A methionine on the face of a helix, with a tyrosine nearby and acidic loops alongside, marks the site studied here. The target was a DUF6894 domain-containing protein from Methylobacterium, and the binder was a nanobody of 119 residues. All the structures and outcomes that follow are model predictions, and none comes from an experiment.

Target sequence: MPRFFIDTDDSAHVIIDEDGAEYRDLASAEDMAMRTLPEMAQSRHPARNWREISATVRDEAGVIRFRASLALTVERVRLDRNAPEKAAA

Starting nanobody: QVQLVESGGGLVQAGGTLKLSCAASGSISFGFEAAWYRQAPGKQRELVASIVGDDDIYYADSVKGRFTISKDNAENTLYLRMNSLKPEDTAVYYCKAKAYGGGGLRSYWGQGTQVTVSS

Computed backbone of the complex, before any changes:
């Protein structure tokens, strides 16, 4: 029963898994790491223009065995392409 | 502030049955990983059973076929039904959750409940 450690980084906080958990295999730990990413993405701050979040699986020797990440890139879409000149503008 | 609280431990004769419960409060849920661990005197803490998500269940070989892990998402409670108890099952049993909390995935542990199996 191998032990793995899942660290998370949401661009503002790095949380190191000090306890680890016993997984059936590496694939089970990879699946857990991937499942945390949507939850981390839902907690994003509205003011950020970009964000990268990641989850990293380490083994008992401290070796990184798997890393998954999501990157959100914000592009502000200008309305001037079709925008008329109006009094308020 | 205690966020995981175990109950249902006690003294039981060999061959007996116990049901442990773990109530989660606050923002903790059992949606990612929920587990029962145990620690006997002088031994390292060991995984007994776990649930990943809703359906991926693991049991240690020493308890397979005798113990059943389950959870109730509506009651936010984790369970361990222990049948055919043996003296070697004597330990403090700990509830664990891996859950999203402030900044990432965190581990939460209960304070433990004692299970003593007499021969």

Residues are numbered sequentially along each chain, without an antibody numbering scheme. At the start, the nanobody's F32 in CDR1 lay across that methionine, M32, and its helical neighbours R35, T36 and E39. From CDR3, Y100 covered the target's E39, M40 and S43, while L105 touched T36 and made a backbone hydrogen bond to T8 on a strand. The nanobody's K96, K98 and W109 engaged the target loop running from D17 to G20. Each step put one mutation into the current lead, the best design up to that point, and was judged against it.

The first step, Y58T in CDR2, had a neutral predicted effect. Threonine touched the target's N-terminal M1 just as tyrosine had, so the aromatic ring seemed unnecessary for this contact. The starting design remained the lead.

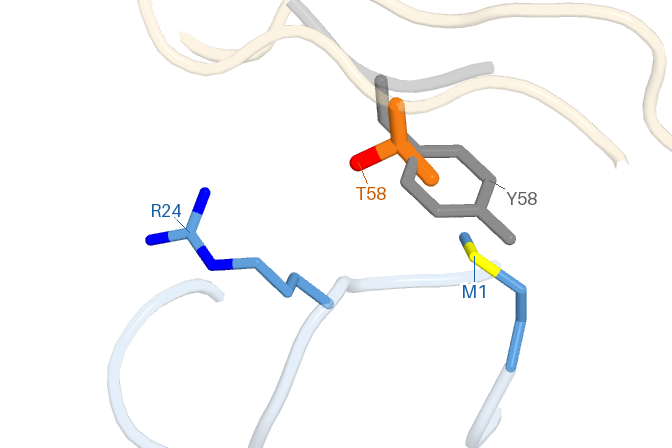
Y58T near the target's M1 and R24, with the old side chain in gray, the new one in orange and target residues in blue. Each close-up shows one of several predicted models, with close polar atoms joined by dashes; the text follows the consensus of the predictions, so the two can differ.

G103N, in CDR3, also left predicted binding about where it was. The glycine had only grazed the target, whereas asparagine rested against the target's H13 and hydrogen bonded to it, and the neighbouring G102 gained a backbone bond to the target's S43. Such bonds may do little more than replace those made with water. The mutation was not kept.

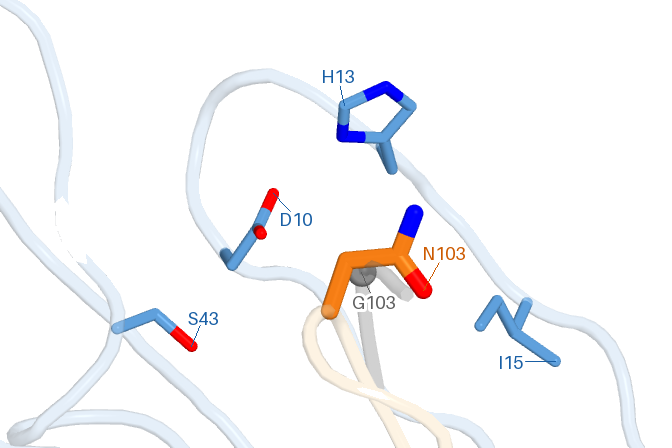
G103N with the target's D10, H13, I15 and S43.

With E33F in CDR1, the nanobody was predicted to bind more tightly. Glutamate had hardly reached the target's A21, Y23 and M32, but phenylalanine settled against all of them, and the nanobody's L105 now met M32 too. The likely explanation is that a largely nonpolar patch had acquired a ring to cover it in place of an ill-suited charge. This design became the current lead.

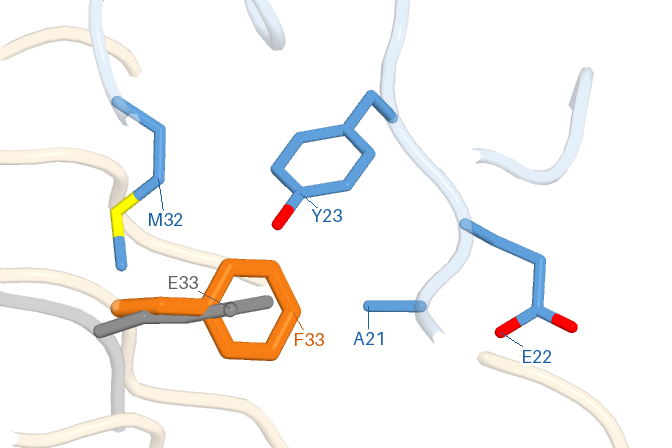
E33F with the target's A21, E22, Y23 and M32.

G104A made no appreciable difference to the prediction and was set aside. The added methyl group turned a glancing approach to the target's I15 into a real contact, but next door in CDR3, L105 lost its bond to the target's T8 and its contact with T36. Gains and losses may simply have cancelled.

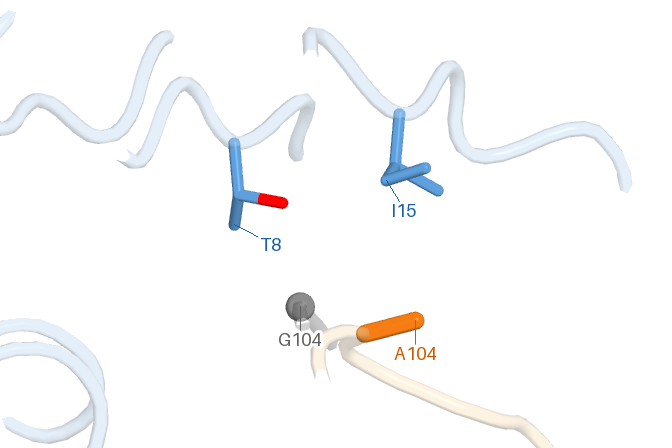
G104A beside the target's T8 and I15.

For V52E in CDR2, the predicted effect was again neutral. Glutamate kept valine's contacts with the target's Y23 and M32 and extended to S28, without finding a salt bridge. Elsewhere the nanobody's G31 gained a backbone hydrogen bond to the target's R35, while its D56 lost a bond to S28. The lead kept valine.

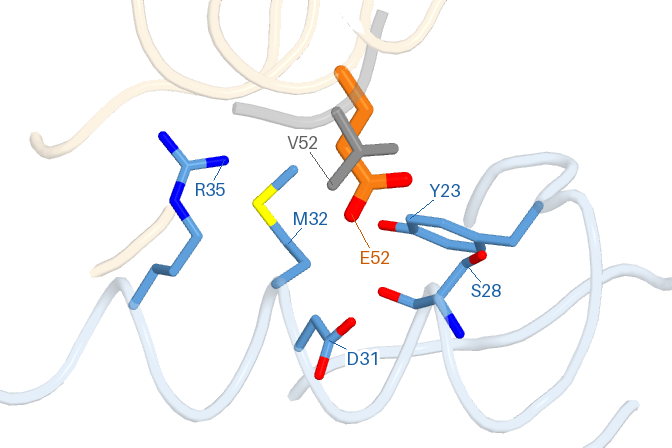
V52E among the target's Y23, S28, D31, M32 and R35.

Next came G31S in CDR1, and its predicted effect was positive. Glycine had made no consistent contact in the lead, while serine hydrogen bonded through its backbone to the target's R35. That bond is an incomplete explanation, since it had also appeared with V52E to no net benefit. Serine is less flexible than glycine and may have steadied the loop. It joined F33 in the current lead.

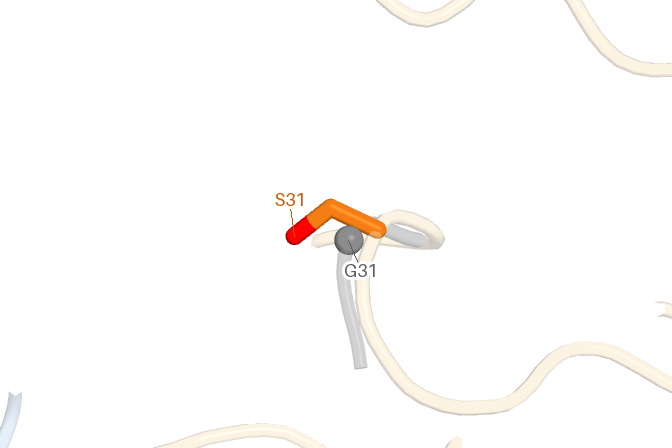
G31S, with no target residue close enough to be drawn.

The K96Y variant was predicted to bind more weakly. In the lead, this lysine at the base of CDR3 formed a salt bridge with the target's D19 and a hydrogen bond to the backbone of G20. Tyrosine preserved the hydrogen bond but could not pair with the aspartate, and the nanobody's S31 also let go of the target's R35. A positive charge therefore seemed useful facing this acidic loop, and lysine stayed.

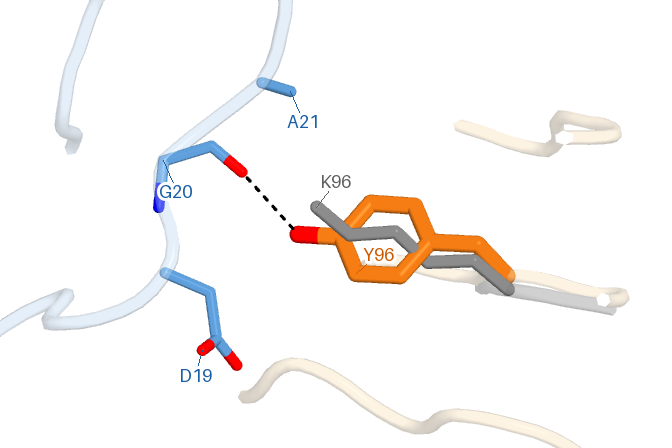
K96Y facing the target's D19, G20 and A21.

F32W, back in CDR1, gave a design predicted to bind more tightly. By then the phenylalanine was touching the target's M32, R35 and E39, and tryptophan covered these along with T36. The nanobody's Y100 also reached T36, and its L105 reached M32. The broader ring probably fitted the helix face more fully, lying over the methionine and the nonpolar stems of the charged residues. The current lead now carried G31S/F32W/E33F.

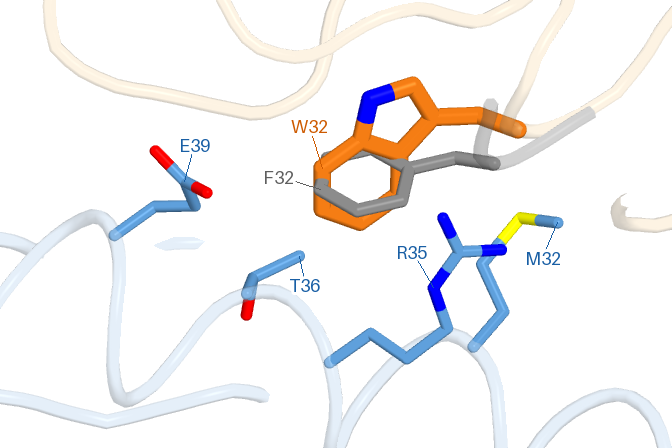
F32W against the target's M32, R35, T36 and E39.

Predicted binding was essentially unchanged by K98V in CDR3. The lysine's salt bridge with the target's D17 disappeared, and valine merely brushed A21. Together with the result at position 96, this suggested that the lysines were of unequal value, with the pairing to D17 the more dispensable. The lead stayed as it was.

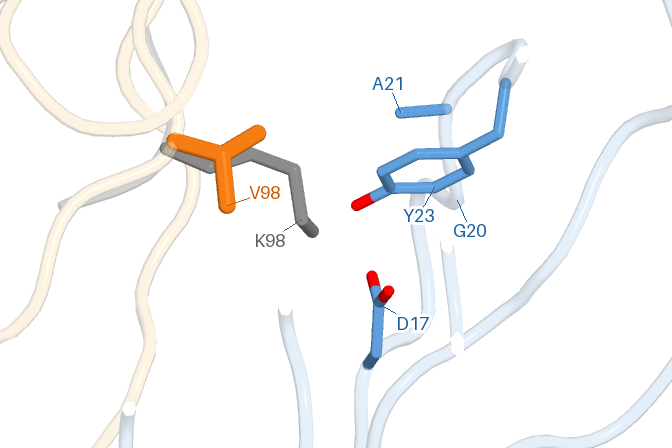
K98V near the target's D17, G20, A21 and Y23.

Y100F had no clear predicted effect either way and was not adopted. Phenylalanine lay against the target's T36, E39 and M40 as tyrosine had, which implied that the ring did the work at this CDR3 position and the hydroxyl added little.

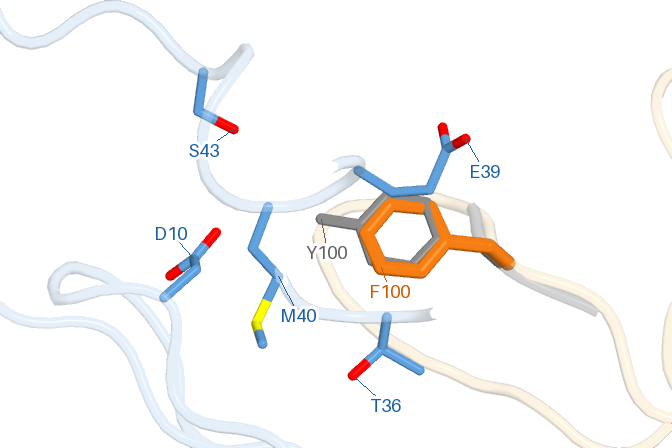
Y100F with the target's D10, T36, E39, M40 and S43.

The predicted effect of L105I was strongly negative. Leucine had reached between the target's strand and helix, touching I6, M32 and T36 while its backbone bonded to T8. Isoleucine touched T8 and M32 but lost I6, T36 and the hydrogen bond, and the nanobody's S31 and W32 both lost hold of the target's R35. The isomers are similarly hydrophobic, so shape was the probable cause: isoleucine branches closer to the backbone and may not reach as far in. Leucine was retained.

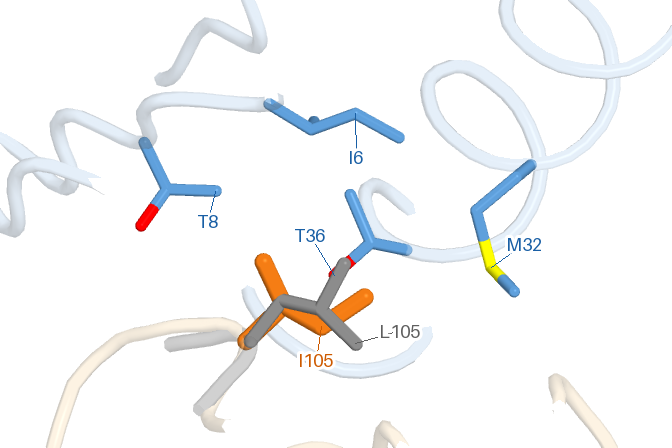
L105I among the target's I6, T8, M32 and T36.

Y100R was predicted to bind much more weakly than the lead. Arginine hydrogen bonded to the target's S43 and to the backbone of E39, but gave up the ring's contacts with T36 and M40. Since phenylalanine had served as well as tyrosine, this stretch of helix appeared to want a flat, nonpolar cover, for which new polar bonds were a poor substitute. The mutation was dropped.

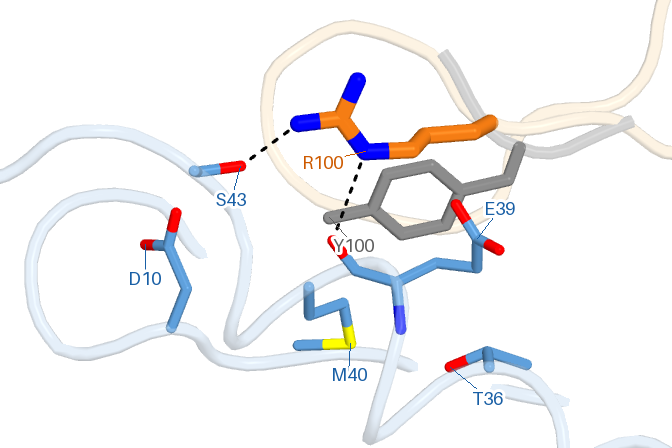
Y100R with the target's D10, T36, E39, M40 and S43.

With R106V, the prediction hardly moved. Arginine had leaned on the target's I15, and valine made no lasting contact. CDR3 adjusted around it, with the backbone bond to the target's T8 passing from L105 to G103 and S107 gaining a bond to the target's D19. The arginine thus looked replaceable, though the lead kept it.

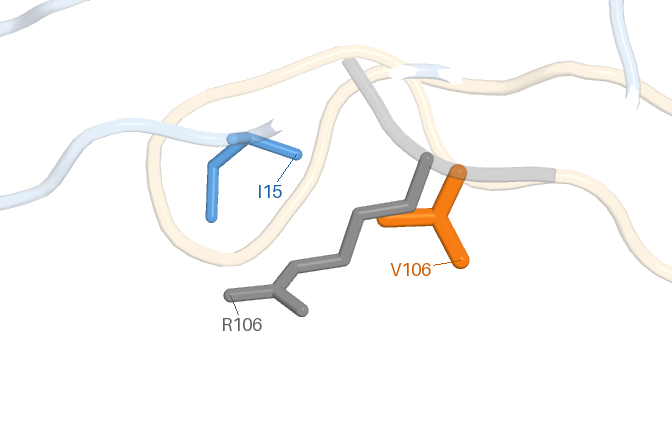
R106V beside the target's I15.

L105D brought a large drop in predicted binding and was discarded. Aspartate held none of leucine's contacts with the target's I6, M32 and T36, nor the backbone bond to T8, and it formed no steady ones of its own. A short, charged side chain presumably could neither fill this nonpolar space nor shed its water to enter it.

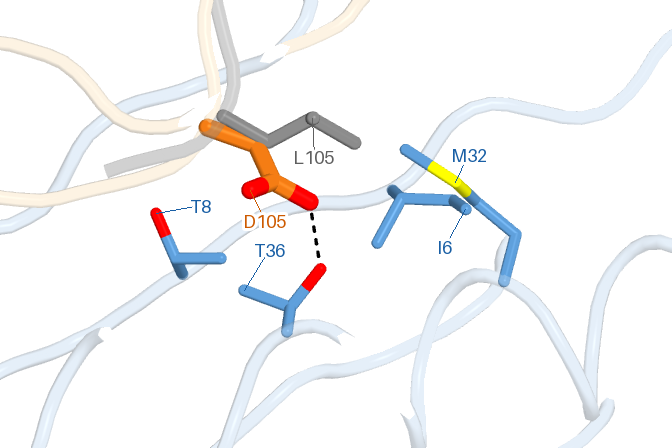
L105D with the target's I6, T8, M32 and T36.

For S107F in CDR3, the predicted effect was sharply negative. Serine had sat just at the edge of the target's D17 and D19. With phenylalanine the complex could not be modelled reliably, so there were no trustworthy new contacts to interpret. A bulky ring may have been too much beside the acidic loop, but that is conjecture. Serine remained in the lead.

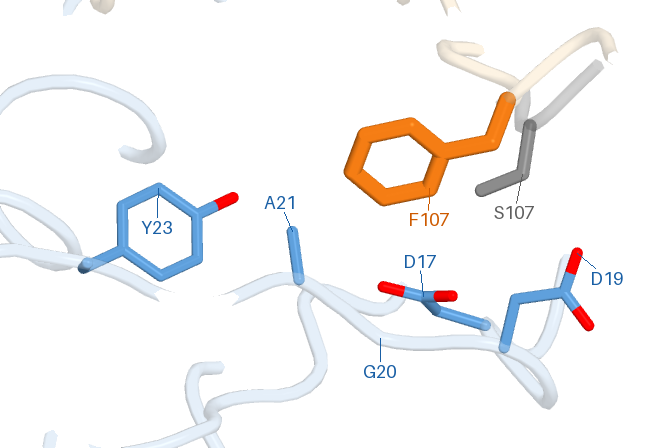
S107F with the target's D17, D19, G20, A21 and Y23.

S31R yielded a nanobody predicted to bind far more weakly, and it was not carried forward. Arginine formed a salt bridge with the target's E39 in place of serine's backbone bond to R35, while the nanobody's W32 and Y100 both lost contact with the target's T36. The long side chain may have disturbed the seating of those rings, or brought its charge too close to R35. Either way, an attractive ion pair did not compensate.

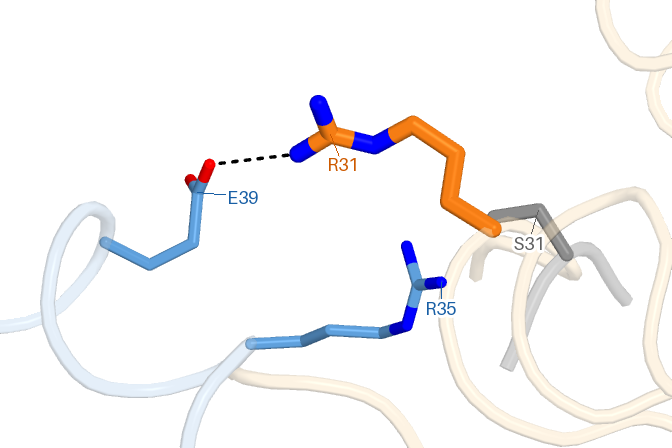
S31R near the target's R35 and E39.

G53F, in CDR2, came out level with the lead in predicted binding. Where glycine had scarcely met the target's R35, phenylalanine lay against both R35 and M32. However, the nanobody's S31 lost its bond to R35 and its Y100 slipped off T36, so the extra ring seemed to trade existing contacts for new ones. It was not kept.

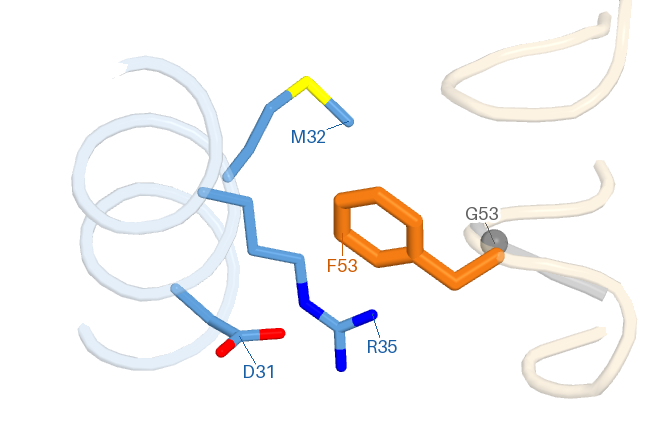
G53F with the target's D31, M32 and R35.

The predicted effect of W32L was negative. Leucine touched the same target residues as tryptophan, M32, R35, T36 and E39, so the identity of its partners did not explain the loss. A smaller side chain probably covered them less completely, and the nanobody's Y100 again lost the target's T36. This agreed with the earlier gain from enlarging phenylalanine, and tryptophan stayed.

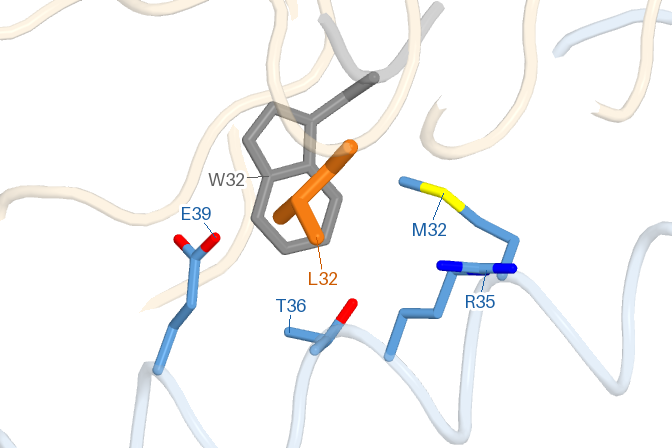
W32L against the target's M32, R35, T36 and E39.

With L105R, the design was predicted to bind much more weakly, leaving the lead unchanged. Arginine hydrogen bonded to the target's T36 and formed a salt bridge with E39, but abandoned leucine's contacts with I6 and M32 and the backbone bond to T8. Like isoleucine and aspartate, it failed to reach I6, which suggested that filling the space between strand and helix mattered more than polar bonds nearby.

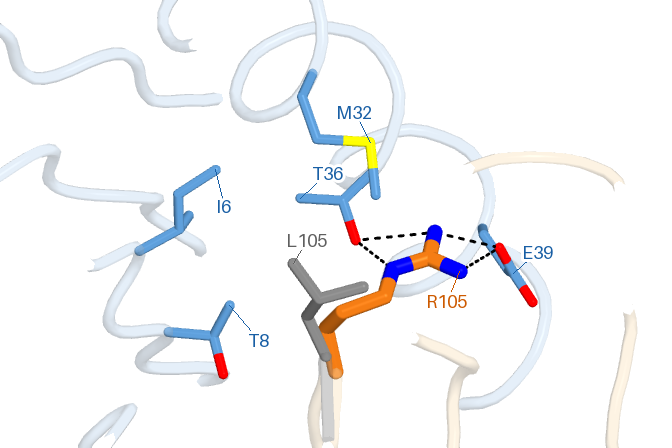
L105R among the target's I6, T8, M32, T36 and E39.

The best design overall was therefore G31S/F32W/E33F, with its changes at consecutive positions in CDR1. It was predicted to bind much more tightly than the starting nanobody, and its interface was modelled with confidence.

Final nanobody: QVQLVESGGGLVQAGGTLKLSCAASGSISFSWFAAWYRQAPGKQRELVASIVGDDDIYYADSVKGRFTISKDNAENTLYLRMNSLKPEDTAVYYCKAKAYGGGGLRSYWGQGTQVTVSS

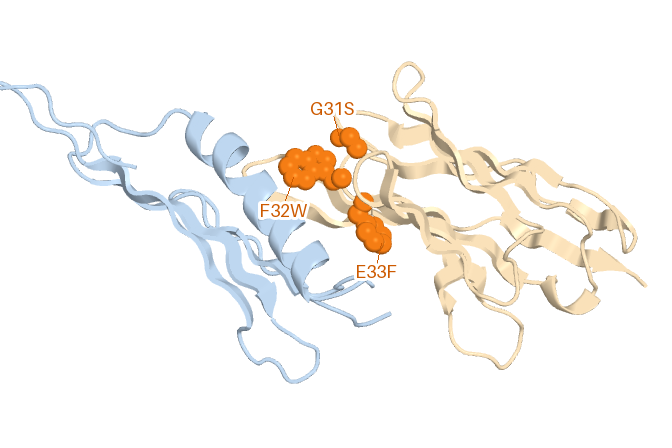
The whole final complex, with the target in pale blue, the nanobody in pale orange and the side chains that differ from the start as orange spheres.

For this target, the predictions favor close, nonpolar coverage of M32 and the helix around it. On the nanobody, that means a large aromatic at position 32, where tryptophan did best, and phenylalanine at 33 over the target's A21 and M32. Position 100 calls for a ring, either tyrosine or phenylalanine, against T36, E39 and M40. Position 105 calls for leucine, which reached the target's I6 and which none of the tested replacements came near matching. Around this core, the predictions favor a small serine at 31 and a lysine at 96 to pair with the target's D19. Nanobody positions 52, 53, 58, 98, 103, 104 and 106 each tolerated the one substitution tried, without benefit.

The changes to avoid, by the same predictions, are a smaller side chain at 32, loss of the charge at 96, a bulky ring at 107, and either a charge or branching next to the backbone at 105. Arginine at 31, 100 or 105 should also be avoided, however inviting the target's E39 looks. In each case it made new polar bonds, yet nonpolar contacts with the helix were lost and predicted binding fell steeply.